The target was a YHS domain-containing protein from Eisenbacteria bacterium.

Target sequence (residues cited without a prefix): MEVTLRDPVYPGRVASYDSGLRLFLNQEAYFFSSKESKRRFLADPTRYSGPLTDPVTQKRFQPTPRSPRVDFRGRTYFFESDLTKRQFQTTPTTYYVRRET

Starting antibody Fv (heavy chain H: and light chain L:, each numbered sequentially): VH: DVQLQESGPSLVKPSQTLSLTCSVTGDSITRLEWSWIRKFPGNRLEYMGYVDIFGQTAYNPSLKSRISITRDTSKNQYYLDLNSVTTEDTATYYCANDRGEYWGQGTLVTVSA VL: DIVLTQSPATLSVTPGNSVSLSCRASQSVDSSVHWYQQKSHESPRLLIKAASTLMSGIPSRFSGSGSGTDFTLSINSVETEDFGMYFCQQDKTSNSTFGGGTKLEIK

Folding the sequences together gives this model.
Amino acid sequence: MEVTLRDPVYPGRVASYDSGLRLFLNQEAYFFSSKESKRRFLADPTRYSGPLTDPVTQKRFQPTPRSPRVDFRGRTYFFESDLTKRQFQTTPTTYYVRRET
Amino acid sequence: DVQLQESGPSLVKPSQTLSLTCSVTGDSITRLEWSWIRKFPGNRLEYMGYVDIFGQTAYNPSLKSRISITRDTSKNQYYLDLNSVTTEDTATYYCANDRGEYWGQGTLVTVSA
Amino acid sequence: DIVLTQSPATLSVTPGNSVSLSCRASQSVDSSVHWYQQKSHESPRLLIKAASTLMSGIPSRFSGSGSGTDFTLSINSVETEDFGMYFCQQDKTSNSTFGGGTKLEIK
Repeated sequence: MEVTLRDPVYPGRVASYDSGLRLFLNQEAYFFSSKESKRRFLADPTRYSGPLTDPVTQKRFQPTPRSPRVDFRGRTYFFESDLTKRQFQTTPTTYYVRRET
Repeated sequence: DVQLQESGPSLVKPSQTLSLTCSVTGDSITRLEWSWIRKFPGNRLEYMGYVDIFGQTAYNPSLKSRISITRDTSKNQYYLDLNSVTTEDTATYYCANDRGEYWGQGTLVTVSA
Repeated sequence: DIVLTQSPATLSVTPGNSVSLSCRASQSVDSSVHWYQQKSHESPRLLIKAASTLMSGIPSRFSGSGSGTDFTLSINSVETEDFGMYFCQQDKTSNSTFGGGTKLEIK
């Protein structure tokens, strides 16, 4: 049984497994049906991401445009609060998401 | 408004790494997606790859083992590295935003022994 | 890879006449086709985005049409400044591709 990925911008469309149509936020991965869809996501990411997992607390939260964020080792992290952002920045290697190829 | 300029060597020897810089003025490079395109003798254009606003990249599969696109947001620059070049890599190289709205002037790079 | 086939390869036209340039994709690219002009010793210039949207500053004699696999760039009443190369590009997929180009030249 194959798992079908859905485009987060156009939920009625099947997303491509194309690694060039892919994006990572926190521990979550997003796949898109087209570059246009990815561009719409990038223009307003918290609108389309759905819940994310705070890398410090491991709790699910709905990000907003005001959610704190940090870039670390080629990945963008959103946080539920400034407190968890500061905890991450103190020891990022404790909390970062390792990406296995 | 937004302006792009390529810089780097015009002559590279086979087997070396071709390295180019695109300097961007008029906006922060974190606001747009950025690409490299090259034009071969004979007017054939080839898309090489891009970097998105989060710094994540995608590459032309024919170049994937040899290409790297990176950026330095503090310098407002992004870069092309192409490893193990051959004479077939001789082309005019352009930096551009990925939507094709802004282009550099292009720089001819010749690969020759 | 999505192959874009442009035709004709060369189009000779007397200024004042109208022309149409063809771009055909090997599979559907929806409306994600863009048209560029490139004159000698210049960078490409985006004329039309998303099949039919004319870019700011481009003369209204240029227009684009099509969707899916068949796309057309039209130039009404060609002017001498219009001669040069024309390329179509698809960017539906991450690996964007260009057509082989059409050279528009004076007859």

All structures and changes in binding described here were predicted by computation, and none was measured in the lab.

The first trial applied H:p.Phe54Leu + L:p.Asp91Arg + L:p.Ser94Thr to the starting design, the initial incumbent. In CDR-H2, H:Phe54 had rested against the target's Leu23, Leu25, Leu42, Pro45 and Thr76. In CDR-L3, L:Asp91 had formed a salt bridge with Arg39, while L:Ser94 had hydrogen-bonded to Asp18 and touched Gly20 and Leu21. Predicted affinity was greatly diminished, and no reliable pose emerged. Leucine may have underfilled the hydrophobic patch, and the new arginine may have repelled Arg39.

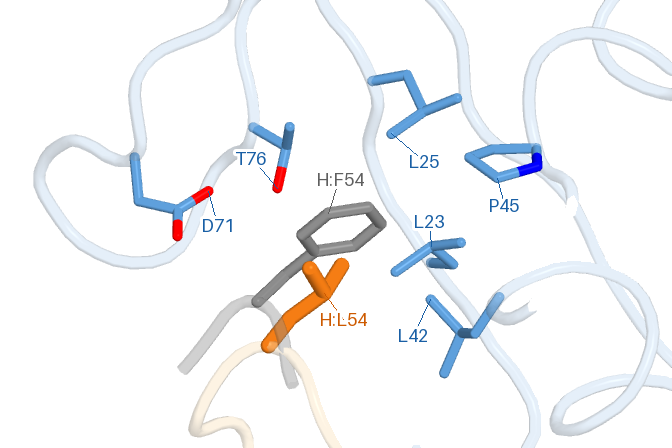
H:p.Phe54Leu near the target's Leu23, Leu25, Leu42 and Thr76, with the old side chain gray, the new one orange and target residues blue. Only one of the repeated predictions is pictured each time, with dashes for its possible hydrogen bonds; the text follows the consensus of the predictions, so the two can differ.

Trial 2 introduced H:p.Glu33Val + H:p.Tyr50Arg. H:Glu33, in CDR-H1, had paired with Arg39. H:Tyr50, in CDR-H2, had lain against Lys35 and hydrogen-bonded to Lys38 and the Gly20 backbone. Modelling placed the variant far below the incumbent, without a dependable pose. Removing an acid and adding a base probably suited this positively charged helical surface poorly.

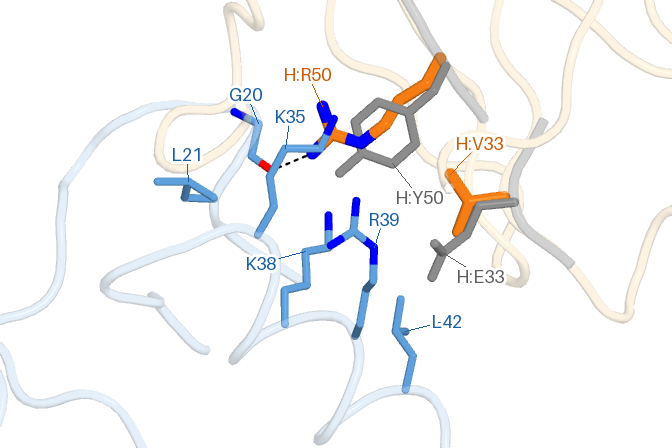
H:p.Glu33Val + H:p.Tyr50Arg with the target's Gly20, Lys35, Lys38 and Arg39.

Trial 3 combined H:p.Asp98Phe + L:p.Ser94Asn. H:Asp98, in CDR-H3, had bridged both Lys35 and Arg39, and L:Ser94 had met the loop carrying Asp18. The incumbent was expected to remain by far the better binder. The variant's placement was uncertain, but phenylalanine could not have supplied the lost countercharge, and asparagine may have fitted the loop less well.

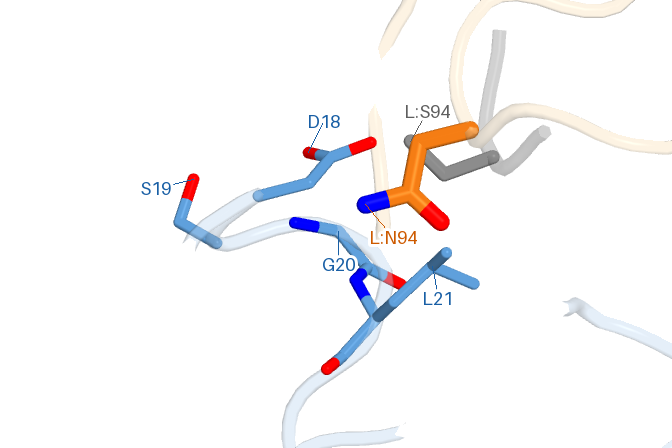
L:p.Ser94Asn, overlaid on the earlier pose, beside target residues Asp18 to Leu21.

In trial 4, H:p.Tyr50Ser + H:p.Asp98Ala + H:p.Arg99Gly shortened two partners of Lys35, along with a CDR-H3 arginine that had pressed against the like-charged Arg39. The variant was predicted to underperform the incumbent badly, and no trustworthy complex was obtained. Any relief of repulsion was presumably outweighed by losing the tyrosine ring and the aspartate's salt bridges.

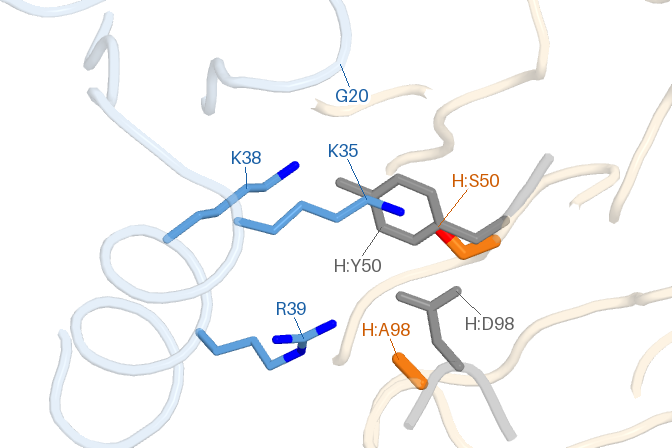
H:p.Tyr50Ser + H:p.Asp98Ala with the target's Gly20, Lys35, Lys38 and Arg39.

Trial 5 examined H:p.Ile53Leu + L:p.Thr93Pro. H:Ile53, in CDR-H2, had contacted Leu42, and L:Thr93, in CDR-L3, had only grazed Lys35. The pair appeared to help predicted binding, and the variant became the incumbent. H:Leu53 kept the Leu42 contact, L:Pro93 brushed Asp18, Leu21 and Lys35, and H:Ala58 eased away from Gly20. These contacts hardly explained the gain, although proline may have stiffened its loop usefully.

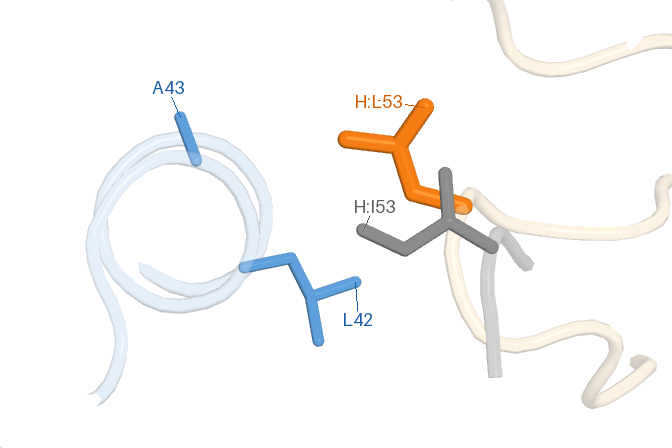
H:p.Ile53Leu beside the target's Leu42 and Ala43.

Trial 6 made H:p.Asp52Ile + H:p.Phe54Tyr, both in CDR-H2. H:Asp52 had formed a salt bridge with Lys38 and touched Leu42, while H:Phe54 had occupied its hydrophobic patch, now also reaching Arg69. The computed strength of binding shrank sharply, and the pose was unresolved. Isoleucine could not compensate the charge of Lys38, and the added hydroxyl may have been awkward among nonpolar groups.

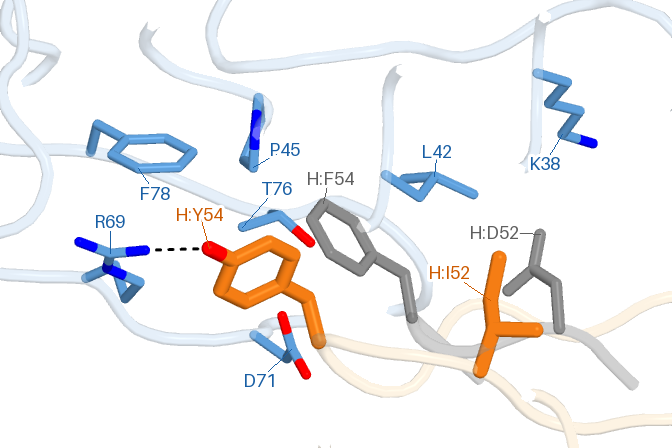
H:p.Asp52Ile + H:p.Phe54Tyr with the target's Lys38, Leu42, Pro45 and Arg69.

Trial 7 tested H:p.Tyr50Asp + H:p.Phe54Tyr, replacing the rings that had covered Lys35 and the patch around Leu25. Predicted affinity was diminished relative to the incumbent. H:Asp50 paired with Lys35, and H:Tyr54 hydrogen-bonded to Arg69 but left Pro45. The bridge from H:Glu33 to Arg39 disappeared, as did a hydrogen bond from framework residue H:Tyr47 to Lys35. The new polar contacts apparently did not repay those displaced.

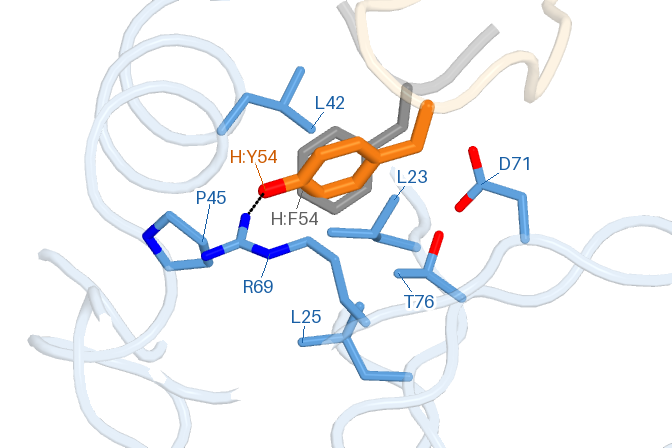
H:p.Phe54Tyr among the target's Leu23, Leu25, Leu42, Pro45 and Arg69.

Trial 8 brought H:p.Tyr50Arg + H:p.Leu53Lys to positions that had leaned on Lys35 and Leu42, respectively. The calculation put this variant far below the incumbent. H:Arg50 reached the Gly20 backbone but lay close to Lys35 and Lys38, and H:Lys53 scarcely met Leu42 and Ala43. H:Tyr47 lost its bond to Lys35. Charge repulsion and weaker hydrophobic contact were plausible causes, despite closer packing by H:Gln56.

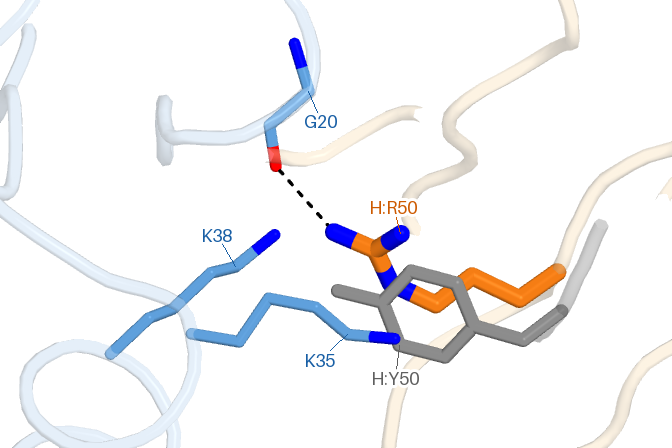
H:p.Tyr50Arg with the target's Gly20, Lys35 and Lys38.

Trial 9 altered CDR-H3 with H:p.Asp98Glu + H:p.Arg99Asn. The aspartate had bridged Lys35 and Arg39, and the arginine had lain against Arg39. The incumbent was expected to bind much better than this variant. H:Glu98 retained both bridges and H:Asn99 made only glancing contact with Arg39, but H:Glu33 lost its bridge to that residue. The longer acid may have disturbed the charge network, though the contacts did not fully account for so large a fall.

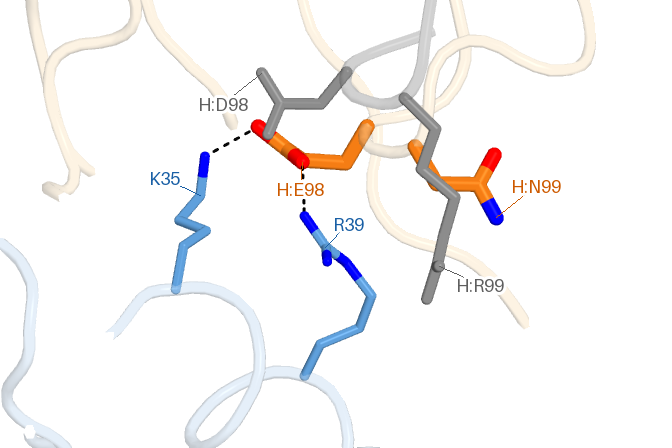
H:p.Asp98Glu + H:p.Arg99Asn facing the target's Lys35 and Arg39.

Trial 10 comprised H:p.Gln56His + H:p.Asp98Gly. H:Gln56, in CDR-H2, had skimmed Arg22, Leu23, Phe24 and Gly74, while H:Asp98 had held its salt bridges. As modelled, the variant underperformed the incumbent by a wide margin. H:His56 hydrogen-bonded to the Gly74 backbone, and H:Gly98 bonded to Arg39 through its own backbone. H:Glu33 gained a bridge to Lys35, and L:Ser94 left Leu21. The rearrangement probably could not replace an acid between two basic side chains.

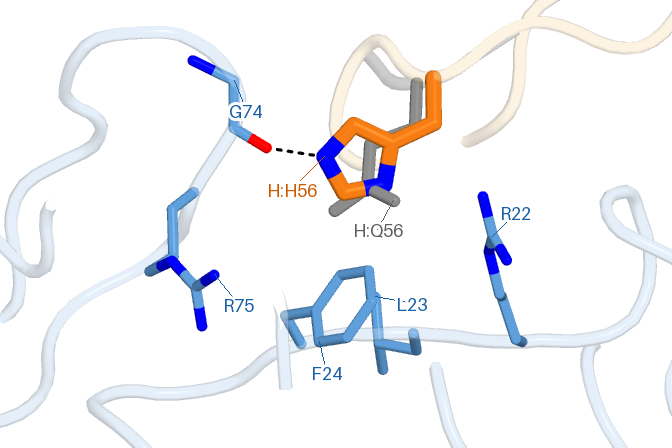
H:p.Gln56His near the target's Arg22, Leu23, Phe24 and Gly74.

Trial 11 introduced H:p.Ala58Ser + L:p.Lys92His. H:Ala58, in CDR-H2, had been in slight contact with Gly20. L:Lys92, in CDR-L3, had touched Ser34 and shared a backbone hydrogen bond with Lys35. The changes seemed to benefit computed binding, and both passed into the new incumbent. H:Ser58 hydrogen-bonded to Ser19 and the Gly20 backbone, while L:His92 merely brushed Ser33. H:Tyr50 bonded to Gly20 again, although L:Asp91 lost its bridge to Arg39 and L:Ser94 its backbone bond to Asp18. A small hydroxyl anchoring the loop, one fewer positive charge, or both could have been responsible.

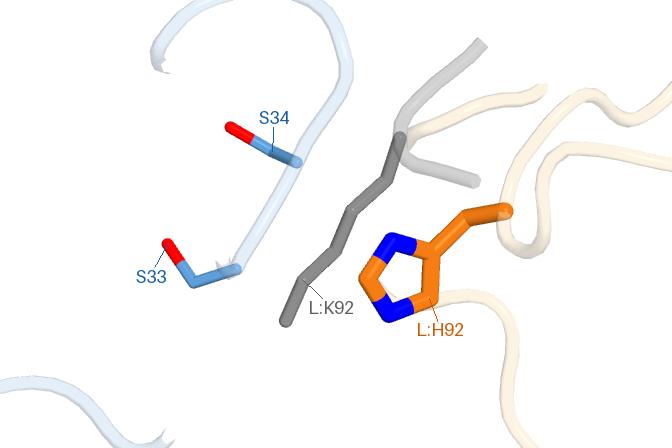
L:p.Lys92His beside the target's Ser33 and Ser34.

Trial 12 paired H:p.Gln56Phe + H:p.Arg99Gln. H:Gln56 had by then settled against Leu23, Phe24 and Gly74, hydrogen-bonding to Thr76 and the Phe24 backbone. H:Arg99 still abutted Arg39. The predicted strength of binding dropped steeply. The pose shifted, leaving H:Phe56 against Phe24 alone and H:Gln99 against Arg39. CDR-L3 gained contacts, but H:Asp52 lost its packing against Lys38 and Leu42. A ring unable to reproduce the amide's hydrogen bonds was a likely cause.

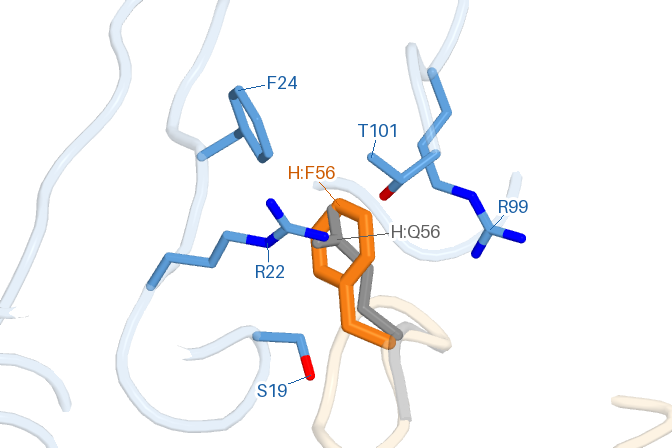
H:p.Gln56Phe near the target's Ser19, Arg22 and Phe24, with the old binder overlaid on the new pose.

Trial 13 made H:p.Arg99Gln + L:p.Asp30Gly + L:p.Asp91Ser. H:Arg99 had adjoined Arg39, L:Asp30 in CDR-L1 had no consistent target contact, and L:Asp91 now only grazed Lys35. Predicted affinity improved, and the variant took over as incumbent. H:Gln99 touched Arg39 lightly, and neither new light-chain residue made a lasting contact. L:Ser94 regained its backbone bond to Asp18 but left Gly20, and H:Tyr47 released Lys35. Relief of repulsion at Arg39 may have contributed, though it was not isolated. The glutamine's presence here also pointed to H:Phe56 as the difficulty in trial 12.

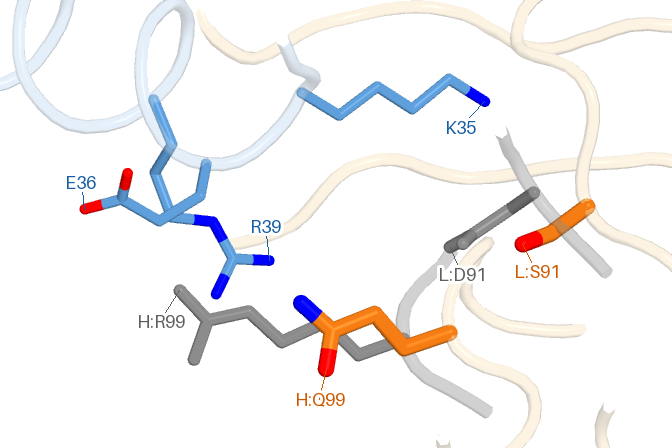
H:p.Arg99Gln + L:p.Asp91Ser with the target's Lys35, Glu36 and Arg39.

Trial 14 applied H:p.Glu33Tyr + H:p.Phe54Met. The glutamate had paired with Arg39, and the phenylalanine had nestled among Leu25, Leu42, Pro45, Arg69, Thr76 and Phe78. Modelling ranked the variant far beneath the incumbent and gave no credible pose. Tyrosine lacked the charge, and flexible methionine probably imitated the flat ring poorly.

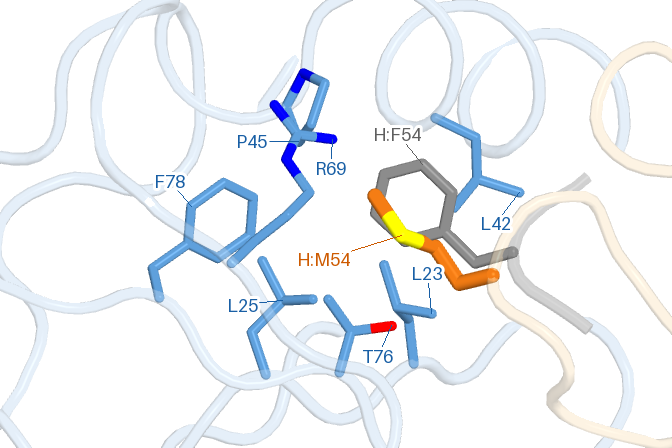
H:p.Phe54Met among the target's Leu25, Leu42, Pro45, Thr76 and Phe78.

Trial 15 combined H:p.Ser58Tyr + H:p.Gln99Tyr + L:p.Pro93Asp. H:Ser58 had bonded to Ser19 and Gly20, and H:Gln99 had brushed Arg39. L:Pro93 had rested on Gly20 and Leu21, with a backbone bond to Lys35. The incumbent was expected to stay much the stronger binder. H:Tyr99 lay against Arg39, but H:Tyr58 and L:Asp93 made only faint contacts, H:Tyr50 released Gly20, and H:Phe54 left Phe78. Despite added bonds to Lys35 and Arg39, a looser hold on the Gly20 loop appeared to dominate.

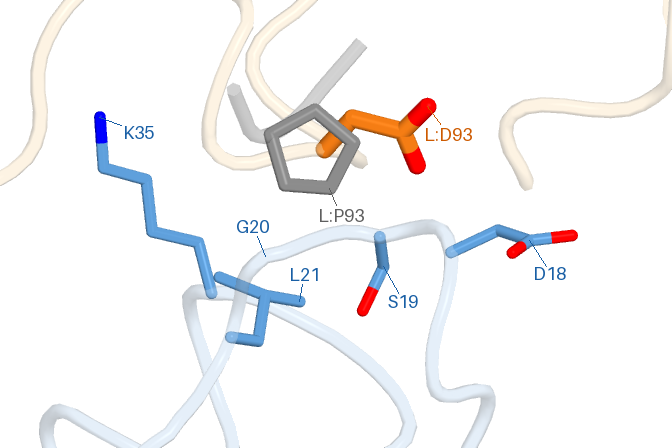
L:p.Pro93Asp near the target's Asp18, Gly20, Leu21 and Lys35.

Trial 16 examined H:p.Leu32Ile + L:p.Ser94Pro. H:Leu32, in CDR-H1, had just reached Arg39, while L:Ser94 had bonded to Asp18 through both backbone and side chain. The variant fell far short of the incumbent in predicted binding. H:Ile32 remained marginal, and L:Pro94 simply rested against Asp18. Proline has neither a hydroxyl nor a backbone NH to offer a carboxylate, which probably explained much of the loss.

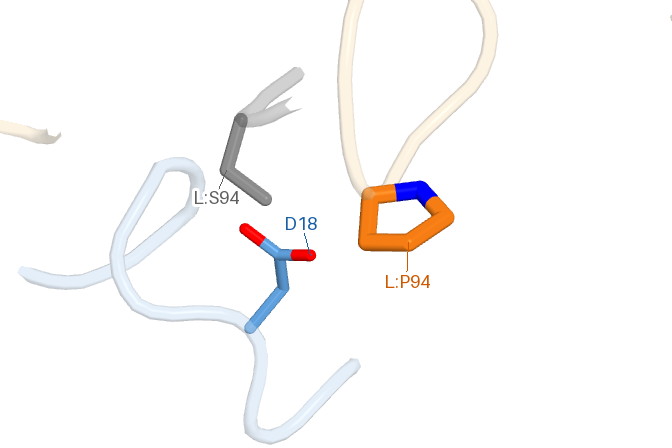
L:p.Ser94Pro beside the target's Asp18, with the old binder overlaid on the new pose.

Trial 17 tested H:p.Leu53Ile + H:p.Gln56Phe. H:Leu53 had contacted Leu42, and H:Gln56 had bonded to the strand residues Phe24 and Thr76. The pair seemed to harm modelled binding severely, leaving no reliable pose. Because isoleucine had been accommodated in the starting design, suspicion again fell mainly on H:Phe56.

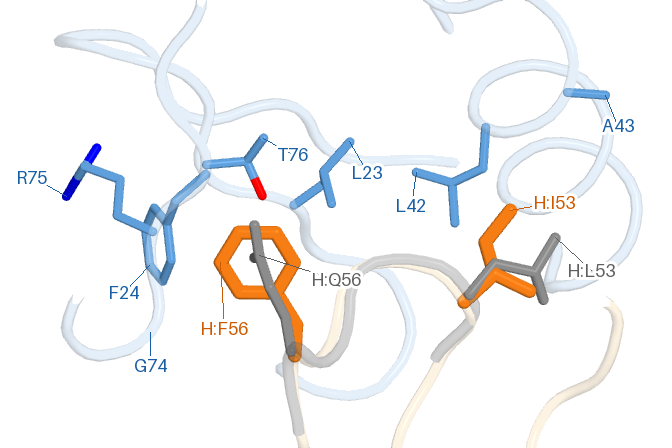
H:p.Leu53Ile + H:p.Gln56Phe, overlaid on the earlier pose, near the target's Leu23, Phe24, Leu42 and Thr76.

Trial 18 introduced H:p.Asp52Tyr + H:p.Gln56Glu + L:p.Pro93Thr. The old residues had provided, respectively, the salt bridge to Lys38, the bonds to Phe24 and Thr76, and packing against Gly20 and Leu21. The computed strength of binding declined greatly, and the variant could not be placed with confidence. Tyrosine removed a countercharge, glutamate lacked the amide's hydrogen-bond donor, and threonine undid the proline's constraint, so any of them might have contributed.

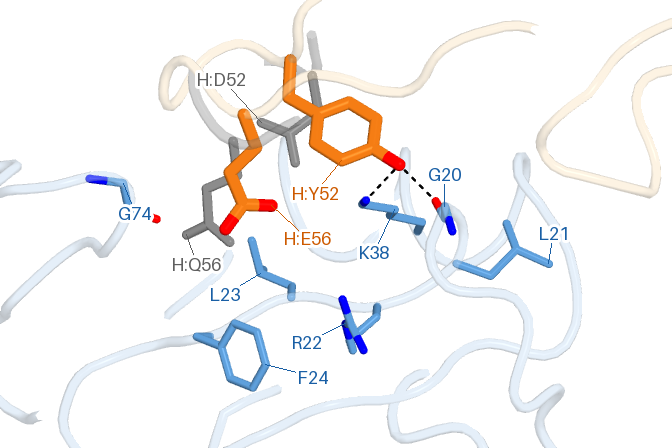
H:p.Asp52Tyr + H:p.Gln56Glu with the target's Leu23, Phe24, Lys38 and Gly74.

The best design overall was that of trial 13, carrying H:p.Ile53Leu + H:p.Ala58Ser + H:p.Arg99Gln + L:p.Asp30Gly + L:p.Asp91Ser + L:p.Lys92His + L:p.Thr93Pro. It was predicted to bind far better than the starting design, with a confidently modelled interface.

Final sequence: VH: DVQLQESGPSLVKPSQTLSLTCSVTGDSITRLEWSWIRKFPGNRLEYMGYVDLFGQTSYNPSLKSRISITRDTSKNQYYLDLNSVTTEDTATYYCANDQGEYWGQGTLVTVSA VL: DIVLTQSPATLSVTPGNSVSLSCRASQSVGSSVHWYQQKSHESPRLLIKAASTLMSGIPSRFSGSGSGTDFTLSINSVETEDFGMYFCQQSHPSNSTFGGGTKLEIK

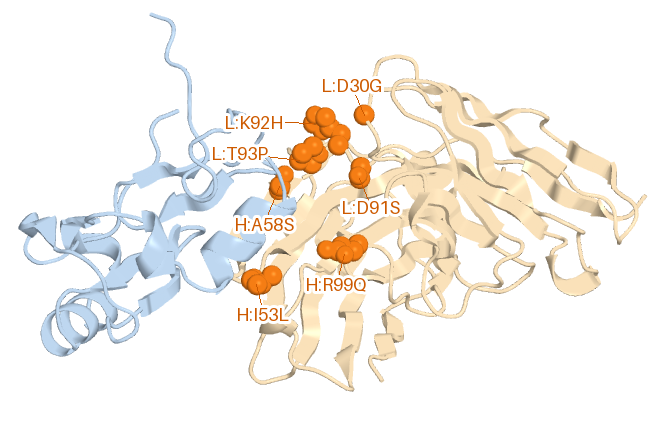
The final complex, with the target pale blue, the binder pale orange and side chains that differ from the start as orange spheres.

Since substitutions always came in groups, the preferences at individual positions remained inferences. Against the target's basic helical surface, the predictions favored three acids: H:Glu33 for Arg39, H:Asp52 for Lys38 and H:Asp98 for Lys35. They also favored H:Tyr50, covering Lys35 while bonding to Lys38 and Gly20, and were compatible with neutral residues at H:99, L:91 and L:92. The hydrophobic patch around Leu25, Leu42, Pro45 and Phe78 was best served by phenylalanine at H:54, with an aliphatic neighbour at H:53. The adjoining strands suited the neutral amide of H:Gln56. The loop from Asp18 to Leu21 suited small hydroxyl side chains at H:58 and L:94, with proline at L:93.

The predictions disfavored variants that added positive charge near Lys35, Lys38 or Arg39, removed or lengthened the three acids, or replaced the rings at H:50 and H:54. They likewise argued against bulky rings at H:56 and H:58, and against proline at L:94, where Asp18 called for hydrogen-bond donors.